# Minibinder designs against a Sphingomonas hemerythrin domain protein

The binder covers a helical face of a hemerythrin domain-containing protein from Sphingomonas, where a tryptophan and several aliphatic side chains lie among charged and polar residues, many of them arginines. The 67-residue minibinder meets this surface with its second and third helices.

Target sequence, possibly one domain of the protein: MDMLTQRLLDIFDGHHRRATAIMTAQRALLAPGSAPDPAAQARHRWELLRVLVEFQIFKHRDIFDPVIRQGDARMAARARVLKAECAELGAEVRAFVAGWSDGSVDRDWDRFRTATLALIAKVERGLAGQRQVLATMVAPPARSPVANGPIR

Starting binder: MTRKEIRRRLREAFKKGKEDALDFILEAMSEAAKDGKGPDKQMAFLMEVQNYALNGEYEKLMKAIDA

Here is the predicted structure of the unmutated complex.
Amino acid sequence: MDMLTQRLLDIFDGHHRRATAIMTAQRALLAPGSAPDPAAQARHRWELLRVLVEFQIFKHRDIFDPVIRQGDARMAARARVLKAECAELGAEVRAFVAGWSDGSVDRDWDRFRTATLALIAKVERGLAGQRQVLATMVAPPARSPVANGPIR
Amino acid sequence: MTRKEIRRRLREAFKKGKEDALDFILEAMSEAAKDGKGPDKQMAFLMEVQNYALNGEYEKLMKAIDA
């Protein structure tokens, strides 16, 4: 594997581990039978948002935008699609935060718990397939570069 | 950091370019996260303008700053 590609994937894995750790901790605070703890939820919510934004900035700045500028037409088109999907997930996270920012967590804990677990599951599903896709996007041509170049 | 100060510094960073705006947004989010008490509305605002900056939607970014 190319050393530059390996460096980008190592950085991705660091972001992924941080996001996973926060989401695991937040699930634990929302486990069945857990008492409501709005202060702990606020701390985890803020940390999750920060970690997800850092992750999104890394993906856009270091993967999508370079591929869009310097990749072949097919890879650039794929990077644009993935960039848009990443931005849409970010908008969903923002809408979730805005929707629960008025103190309704205290009045409707069960709805908040269910909605938060659903959001976390959605984020985890989005992240689970993402490493493999991005690895193909940043990897050099396969080990048979002469045979692996499609006609453009 | 107050809402007024965030908007002022974001406008100044944006004058210098996209990367300066993103760096300031991340700094502001990190400050709010360390406190553990950052208002959800401020964090939602920061996520919104970060998305606009990442996607080059600069007219929307300026409208959000001025709102």

Nothing here is measured in a lab: the structures are modelled, and each effect is judged by how a structure prediction model scores the interface. Mutations are always in the binder. Each design is built on the current lead, the best design so far, and compared with it.

## Design 1: Gln50→Thr

Gln50, on helix 3, lies against target Val53 and Ile57 and hydrogen-bonds to target Gln56. With threonine here, the design comes out far ahead in the prediction and becomes the current lead.

Thr50 keeps the Ile57 contact but gives up the hydrogen bond, while binder Met29 gains contact with target Arg50. A shorter side chain may let the helices settle more comfortably against this largely nonpolar patch.

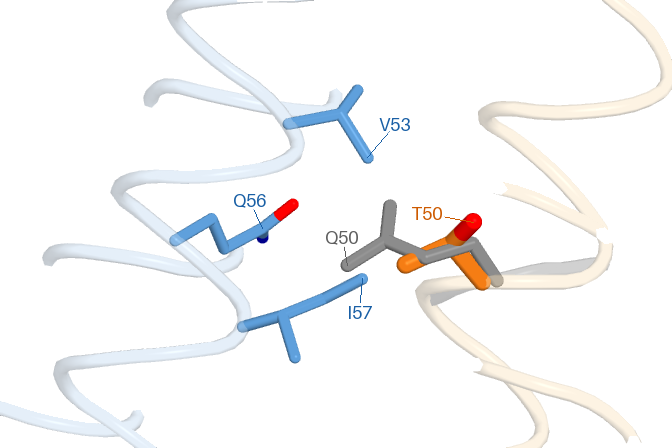
Gln50→Thr beside target Val53, Gln56 and Ile57, with the old side chain in gray, the new one in orange and target residues in blue. Throughout, dashed lines are the polar contacts of just the one model drawn; the discussion ignores those that don't recur across predictions.

## Design 2: Lys63→Glu

Lys63 sits on helix 4 and has no lasting contact with the target. Reversing its charge leaves the score about level, so the current lead stands. Glu63 also stays clear of the target, which probably explains the indifference.

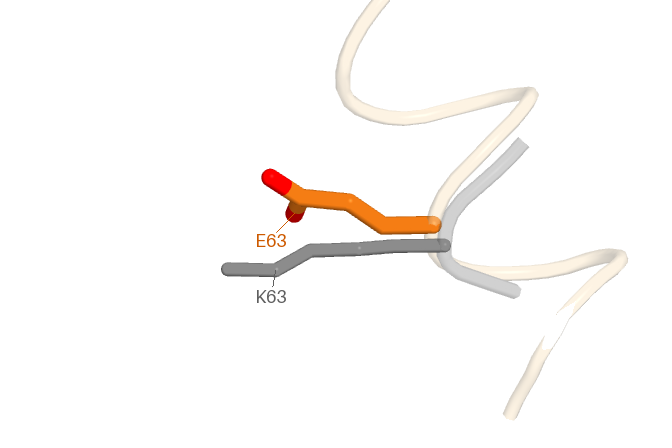
Lys63→Glu, with no target residue near enough to be drawn.

## Design 3: Asp40→Asn, Lys41→Ser, Ala44→Glu, Leu54→Ile

All four positions are on helix 3. Asp40 forms a salt bridge with target Arg45, hydrogen-bonds to Trp46 and touches Val97 and Ser101. Lys41 grazes target Ser101, and Ala44 grazes Arg94 and Val97. Leu54 rests on target Gln56, Ile57 and His60, with a backbone hydrogen bond to Lys83.

The design is far inferior by the score. The binder shifts, and Asn40, Ser41 and Glu44 hold no stable contacts. Ile54 keeps its packing partners but loses the hydrogen bond. Neutralizing Asp40 plausibly loosens that end of the helix, though the four effects cannot be separated.

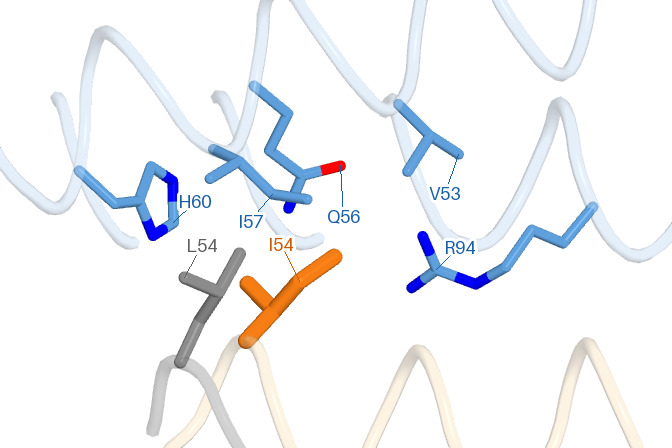
Leu54→Ile with target Val53, Gln56, Ile57, His60 and Arg94.

## Design 4: Glu19→Ile, Ala32→Leu, Asp40→Phe, Leu54→Ile

On helix 2, Glu19 pairs with target Arg61 and Ala32 brushes target Trp46. On helix 3, Asp40 binds target Arg45 and Trp46, and Leu54 covers Gln56, Ile57 and His60. This combination falls far behind in the prediction.

Leu32 now leans on target Trp46, but Ile19 meets Arg61 without a charge, Phe40 touches only Val97, and Ile54 loses Ile57. Trading two salt bridges for nonpolar contact may be part of the cost.

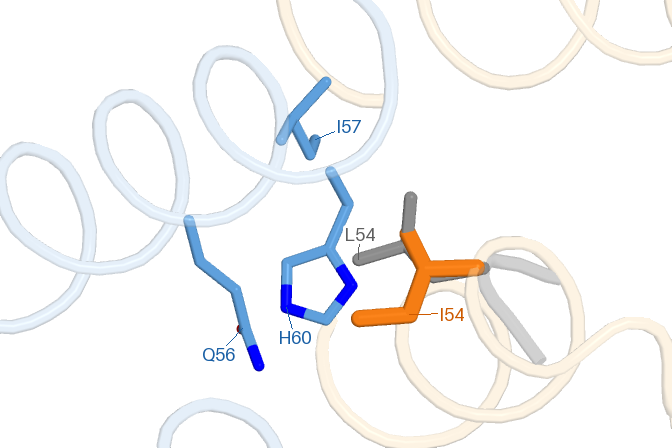
Leu54→Ile alongside target Gln56, Ile57 and His60.

## Design 5: Leu54→Phe

Leu54, against target Gln56, Ile57 and His60, is now replaced on its own. The result is much inferior by the score.

Phe54 trades target His60 for Arg94 and loses the backbone bond to Lys83. The binder moves, making new contacts with target Arg94 and Val97 but breaking its salt bridges to Asp65 and Arg61 and its hydrogen bond to Trp46. The ring seems too bulky for the space leucine occupies.

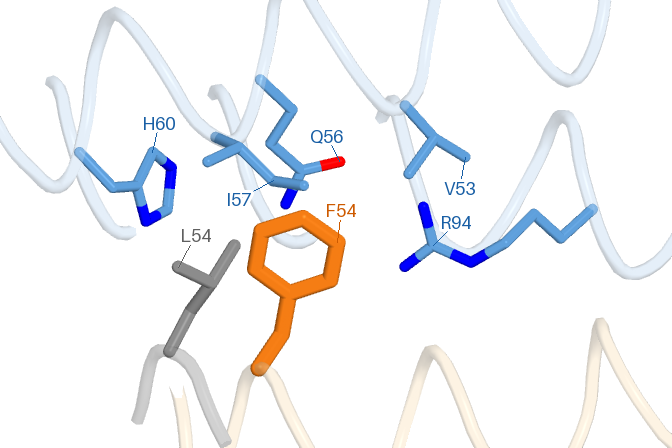
Leu54→Phe among target Val53, Gln56, Ile57, His60 and Arg94.

## Design 6: Leu22→Ile

Leu22, on helix 2, touches target Ile57. Swapping it for its isomer puts the design far behind in the prediction.

Ile22 retains Ile57 and adds target Arg61, while binder Ala33 loses target Trp46. These changes hardly explain so large a drop. Isoleucine branches next to the backbone, which may fit the helix poorly here.

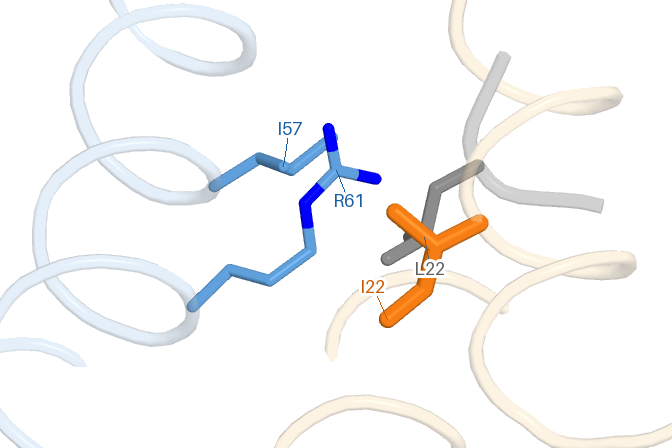
Leu22→Ile near target Ile57 and Arg61.

## Design 7: Pro39→Ile

Pro39, near the start of helix 3, makes only glancing contact with target Trp46. The isoleucine version is far inferior by the score.

Ile39 does pack against the tryptophan, so the contacts offer no clear explanation. Its branched bulk may crowd this end of the interface.

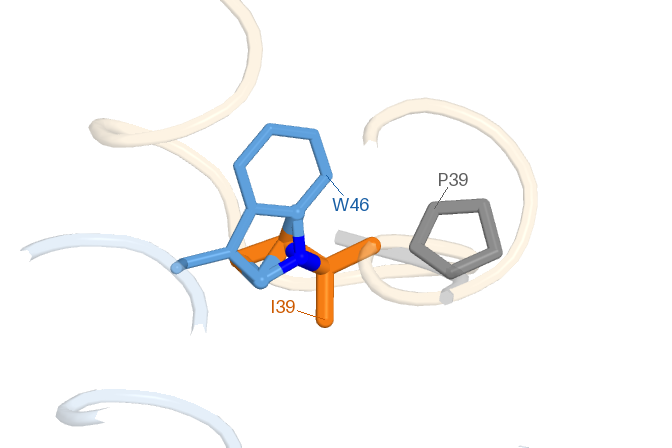
Pro39→Ile next to target Trp46.

## Design 8: Pro39→Ala

The same proline, at the edge of target Trp46, becomes alanine. This design comes out ahead in the prediction and takes over as the current lead.

Ala39 sits against Trp46, and binder Leu26 gains a backbone hydrogen bond with target Arg50. Since isoleucine also reaches the ring, contact alone is not enough. Alanine's small size and preference for helices are the likelier advantages.

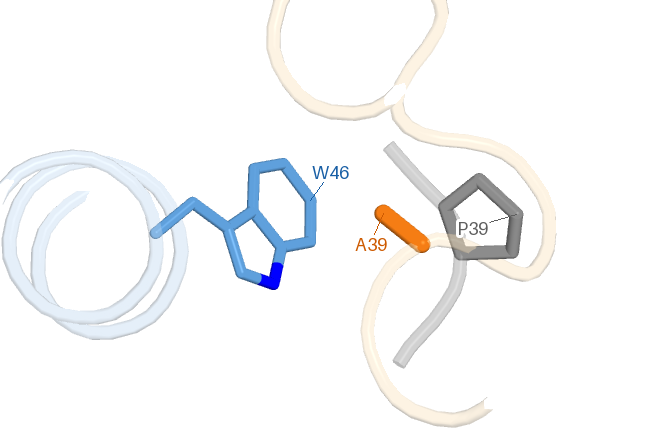
Pro39→Ala next to target Trp46.

## Design 9: Glu19→Asp, Asp23→Lys, Met43→Ile, Ala44→Val

On helix 2, Glu19 forms a salt bridge with target Arg61. Asp23 does so in the starting model but has no stable partner in the current lead. On helix 3, Met43 lies on target Trp46 and Leu49, and Ala44 only skims Arg94 and Val97.

The design is superior by the score, and all four mutations carry forward. Asp19 preserves the salt bridge, Lys23 stays free, and Ile43 keeps both of methionine's partners. Val44 now packs against target Arg94 and Val97, although binder Met47 loses target Val93 and binder Thr50 loses its packing on target Val53. Fuller packing at position 44 is a plausible benefit, but no mutation can be credited alone.

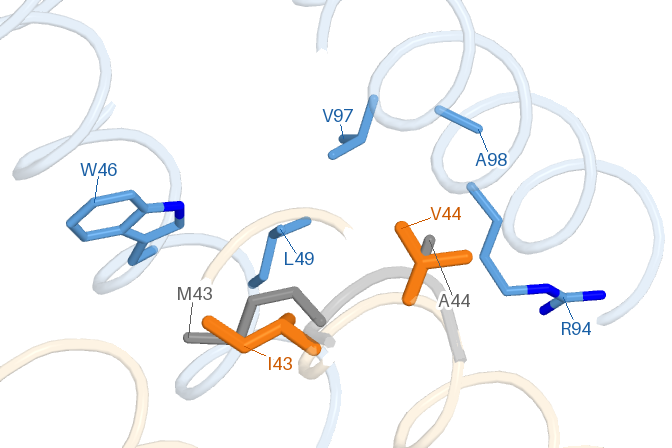
Met43→Ile and Ala44→Val with target Trp46, Leu49, Arg94, Val97 and Ala98.

## Design 10: Leu22→Asn

Leu22 still rests on target Ile57 when it is changed to a polar residue. The prediction shows little difference, and the current lead is retained.

Asn22 keeps that contact, and binder Met47 picks up target Val53. Like leucine, and unlike isoleucine, asparagine branches away from the backbone. Shape may therefore matter more than hydrophobicity here, though the two substitutions are tested on different leads.

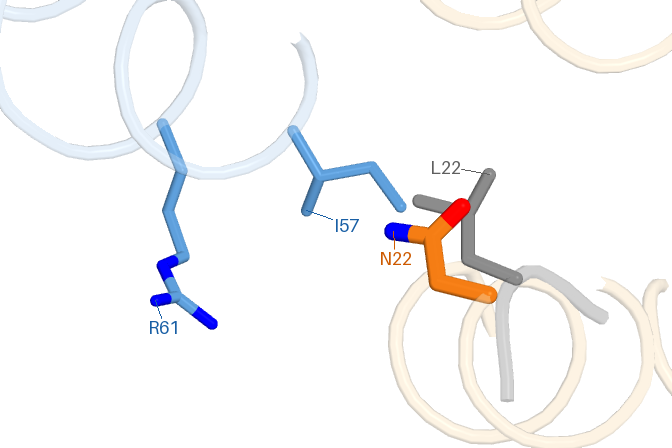
Leu22→Asn near target Ile57 and Arg61.

## Design 11: Leu26→Asp, Lys41→Asn, Val44→Trp, Met47→Thr

Leu26, on helix 2, spans target Arg50, Val53, Glu54 and Ile57. On helix 3, Lys41 grazes target Ser101, Val44 meets Arg94 and Val97, and Met47 lies on Leu49 and Arg94. Together the mutations leave the design far behind in the prediction.

Asp26 loses leucine's packing and puts a negative charge beside target Glu54, a likely penalty. Asn41 has no partner. Trp44 spreads from target Trp46 to Ala98 and Thr47 hydrogen-bonds to Arg94, but these new contacts do not rescue the combination.

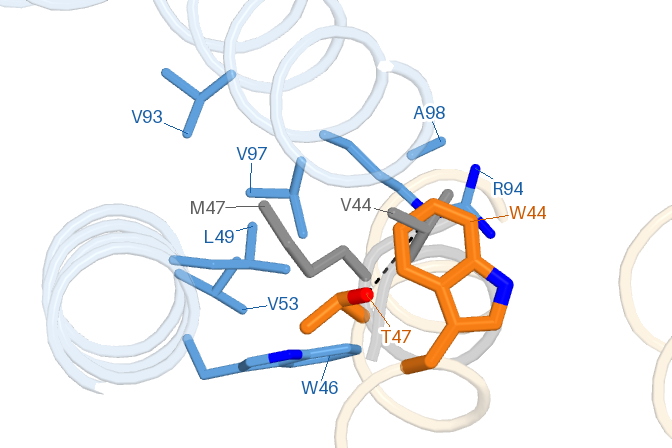
Val44→Trp and Met47→Thr with target Trp46, Leu49, Val53, Val93, Arg94, Val97 and Ala98.

## Design 12: Asp40→Phe

Asp40, with its salt bridge to target Arg45 and hydrogen bond to Trp46, is the only residue changed. By the score, the design is greatly inferior.

Phe40 touches target Arg45, Trp46, Val97 and Ser101 but can make neither polar bond. Binder Met29 and Ser30 also let go of target Arg50. The site appears to need the carboxylate, and covering the same neighbors with a ring is a poor substitute.

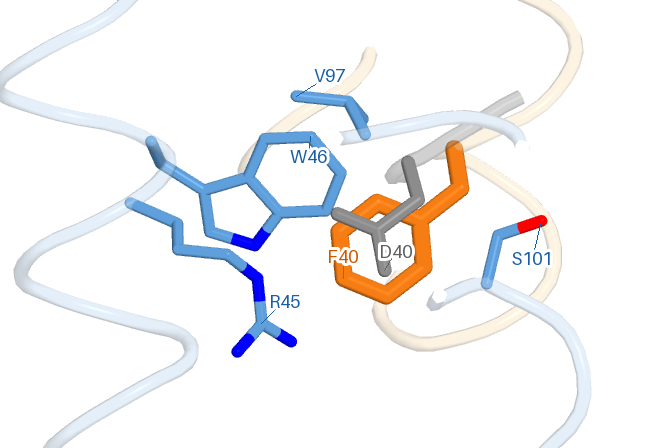
Asp40→Phe among target Arg45, Trp46, Val97 and Ser101.

## Design 13: Met29→Ile, Ala39→Ser, Asn51→Ser, Leu54→Val

Met29, on helix 2, covers target Leu49, Arg50 and Val53. On helix 3, Ala39 meets target Trp46, Asn51 brushes Ala87 and Arg94, and Leu54 packs on Gln56, Ile57 and His60, with backbone bonds to His60 and Lys83. The design ends up far behind in the prediction.

Ile29 keeps its partners, but Ser39 only grazes target Trp46 and Ser51 only grazes Arg94. Val54 loses target Gln56 and the bond to His60, while binder Leu26 and Ser30 lose target Arg50. Several small losses may add up.

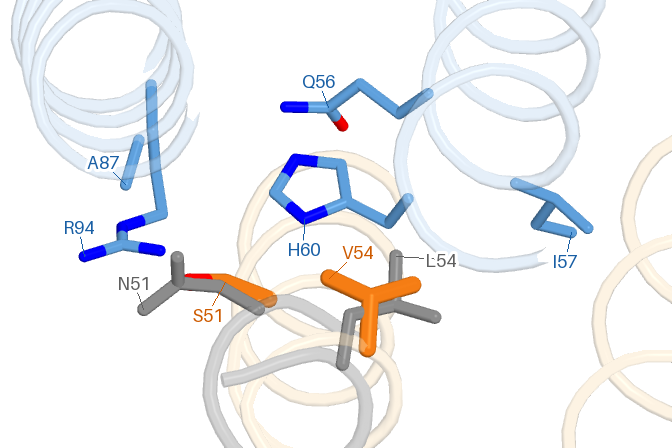
Leu54→Val and Asn51→Ser with target Gln56, Ile57, His60, Ala87 and Arg94.

## Design 14: Asp40→Glu

This mutation keeps the charge that pairs Asp40 with target Arg45 and lengthens the side chain by one carbon. It is inferior by the score, though less severely than phenylalanine.

Glu40 touches target Trp46 and Ser101 but forms neither the salt bridge nor the hydrogen bond to Trp46. Added packing by binder Met47 and Thr50 does not compensate. The charge apparently has to sit at aspartate's distance from the backbone.

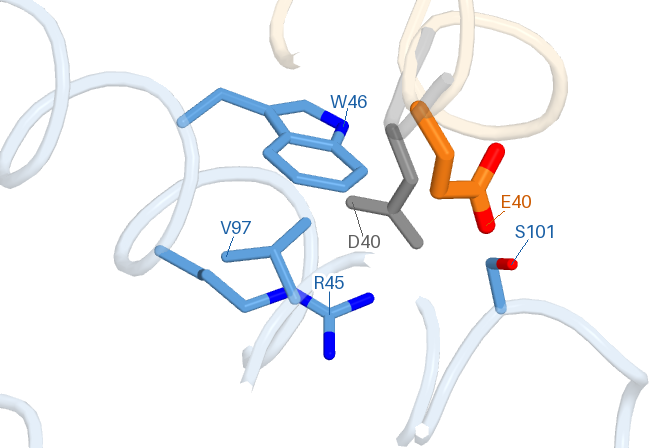
Asp40→Glu among target Arg45, Trp46, Val97 and Ser101.

## Design 15: Ser30→Asp

Ser30, on helix 2, hydrogen-bonds to target Arg50. With aspartate, the design runs about even in the prediction and is not adopted.

Asp30 forms a salt bridge with the same arginine. Binder Met47 gains target Val53, while binder Val44 loses target Arg94. The ion pair may be worth little more than the hydrogen bond once the cost of shedding water is paid.

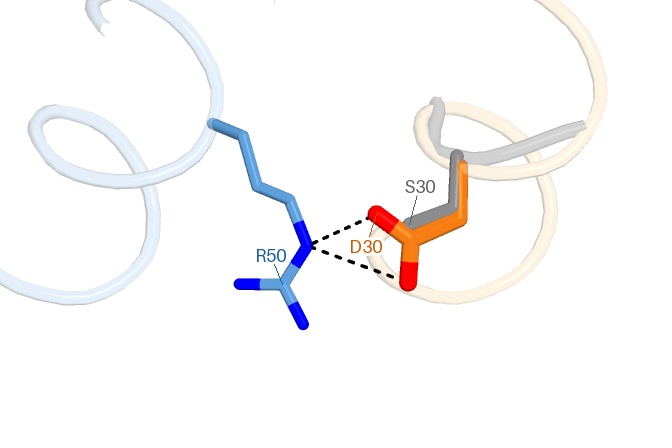
Ser30→Asp beside target Arg50.

## Design 16: Met47→Leu

Met47 reaches from the middle of helix 3 to target Leu49 and Arg94. Leucine makes the design far inferior by the score.

The model no longer places the binder reliably, so there are no new contacts to interpret. Methionine's slender, flexible chain may fit where a branched residue of similar size cannot.

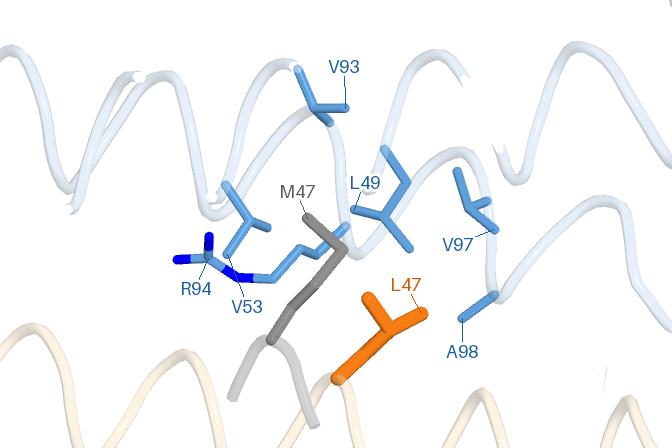
Met47→Leu with target Leu49, Val53, Val93, Arg94, Val97 and Ala98.

## Design 17: Lys41→Ser

Lys41, on helix 3, has only a marginal contact with target Ser101. The score is essentially unchanged with serine, and the current lead stays.

Ser41 makes no lasting contact, so the position appears peripheral. This suggests that the drop in design 3 comes from its other mutations.

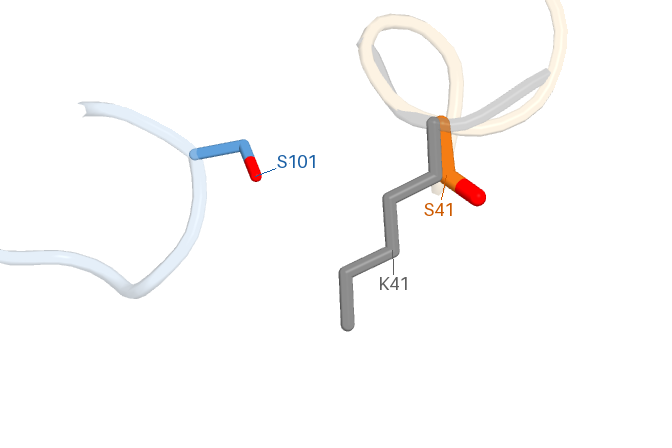
Lys41→Ser near target Ser101.

## Design 18: Asp19→Trp, Leu26→Trp, Ile43→Ala, Thr50→Val

On helix 2, Asp19 pairs with target Arg61, and Leu26 spans Arg50, Val53, Glu54 and Ile57. On helix 3, Ile43 lies on target Trp46 and Leu49, and Thr50 just reaches Val53. The prediction places this design far behind.

Trp19 spreads over target Ile57, His60 and Arg61 at the cost of the salt bridge. Trp26 loses target Val53 and Ile57, Ala43 loses Leu49, and Val50 has no stable contact. The hydrogen bonds from binder Ser30 and Asp40 disappear too. A poorer fit across the nonpolar center is a reasonable explanation, but the blame cannot be divided.

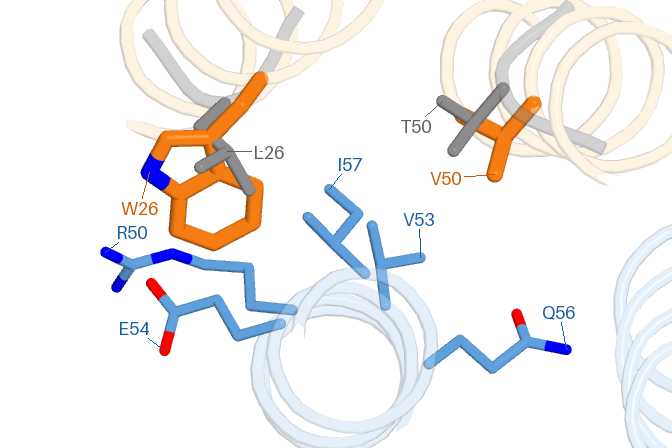
Leu26→Trp and Thr50→Val with target Arg50, Val53, Glu54, Gln56 and Ile57.

## What the predictions favor

Design 9 is the best overall, far superior to the start by the score and with a confidently predicted interface. It carries Glu19→Asp, Asp23→Lys, Pro39→Ala, Met43→Ile, Ala44→Val and Gln50→Thr.

Final binder: MTRKEIRRRLREAFKKGKDDALKFILEAMSEAAKDGKGADKQIVFLMEVTNYALNGEYEKLMKAIDA

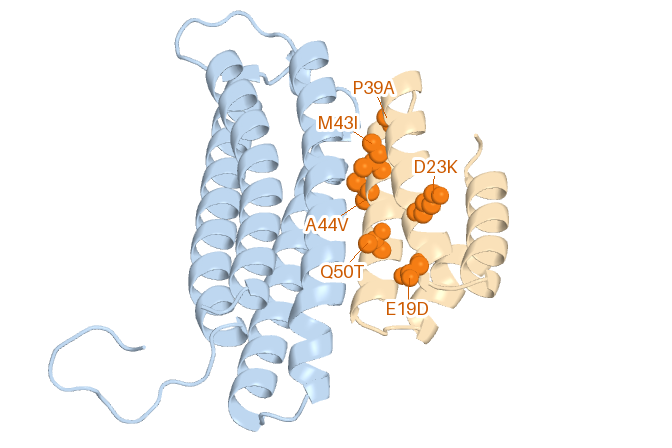
The final complex, with the target in pale blue, the binder in pale orange and side chains that differ from the start as orange spheres.

The predictions favor closely fitted nonpolar side chains through the center. On helix 3, single mutations support Met47 against target Leu49 and Arg94, and Leu54 against target Gln56, Ile57 and His60. They also support a small Ala39 beside target Trp46 and threonine over glutamine at binder position 50. Binder Leu26, Met29, Ile43 and Val44 complete the cover of target Trp46, Leu49, Val53, Ile57 and Val97, though they are only ever changed in groups.

Around that center, the target's arginines call for polar partners. The clearest preference is aspartate at binder position 40, bridging to target Arg45 and hydrogen-bonding to Trp46. Every lead keeps an acid at binder position 19 facing target Arg61, and either serine or aspartate at binder position 30 serves target Arg50. Binder positions 41 and 63 tolerate the changes tried, and position 22 accepts asparagine.

The predictions disfavor phenylalanine at binder positions 40 and 54, glutamate at 40, isoleucine at 22 and 39, and leucine at 47. An acid at binder position 26, next to target Glu54, is also suspect. On this surface, the right length and branching appear to matter more than added bulk or extra contacts.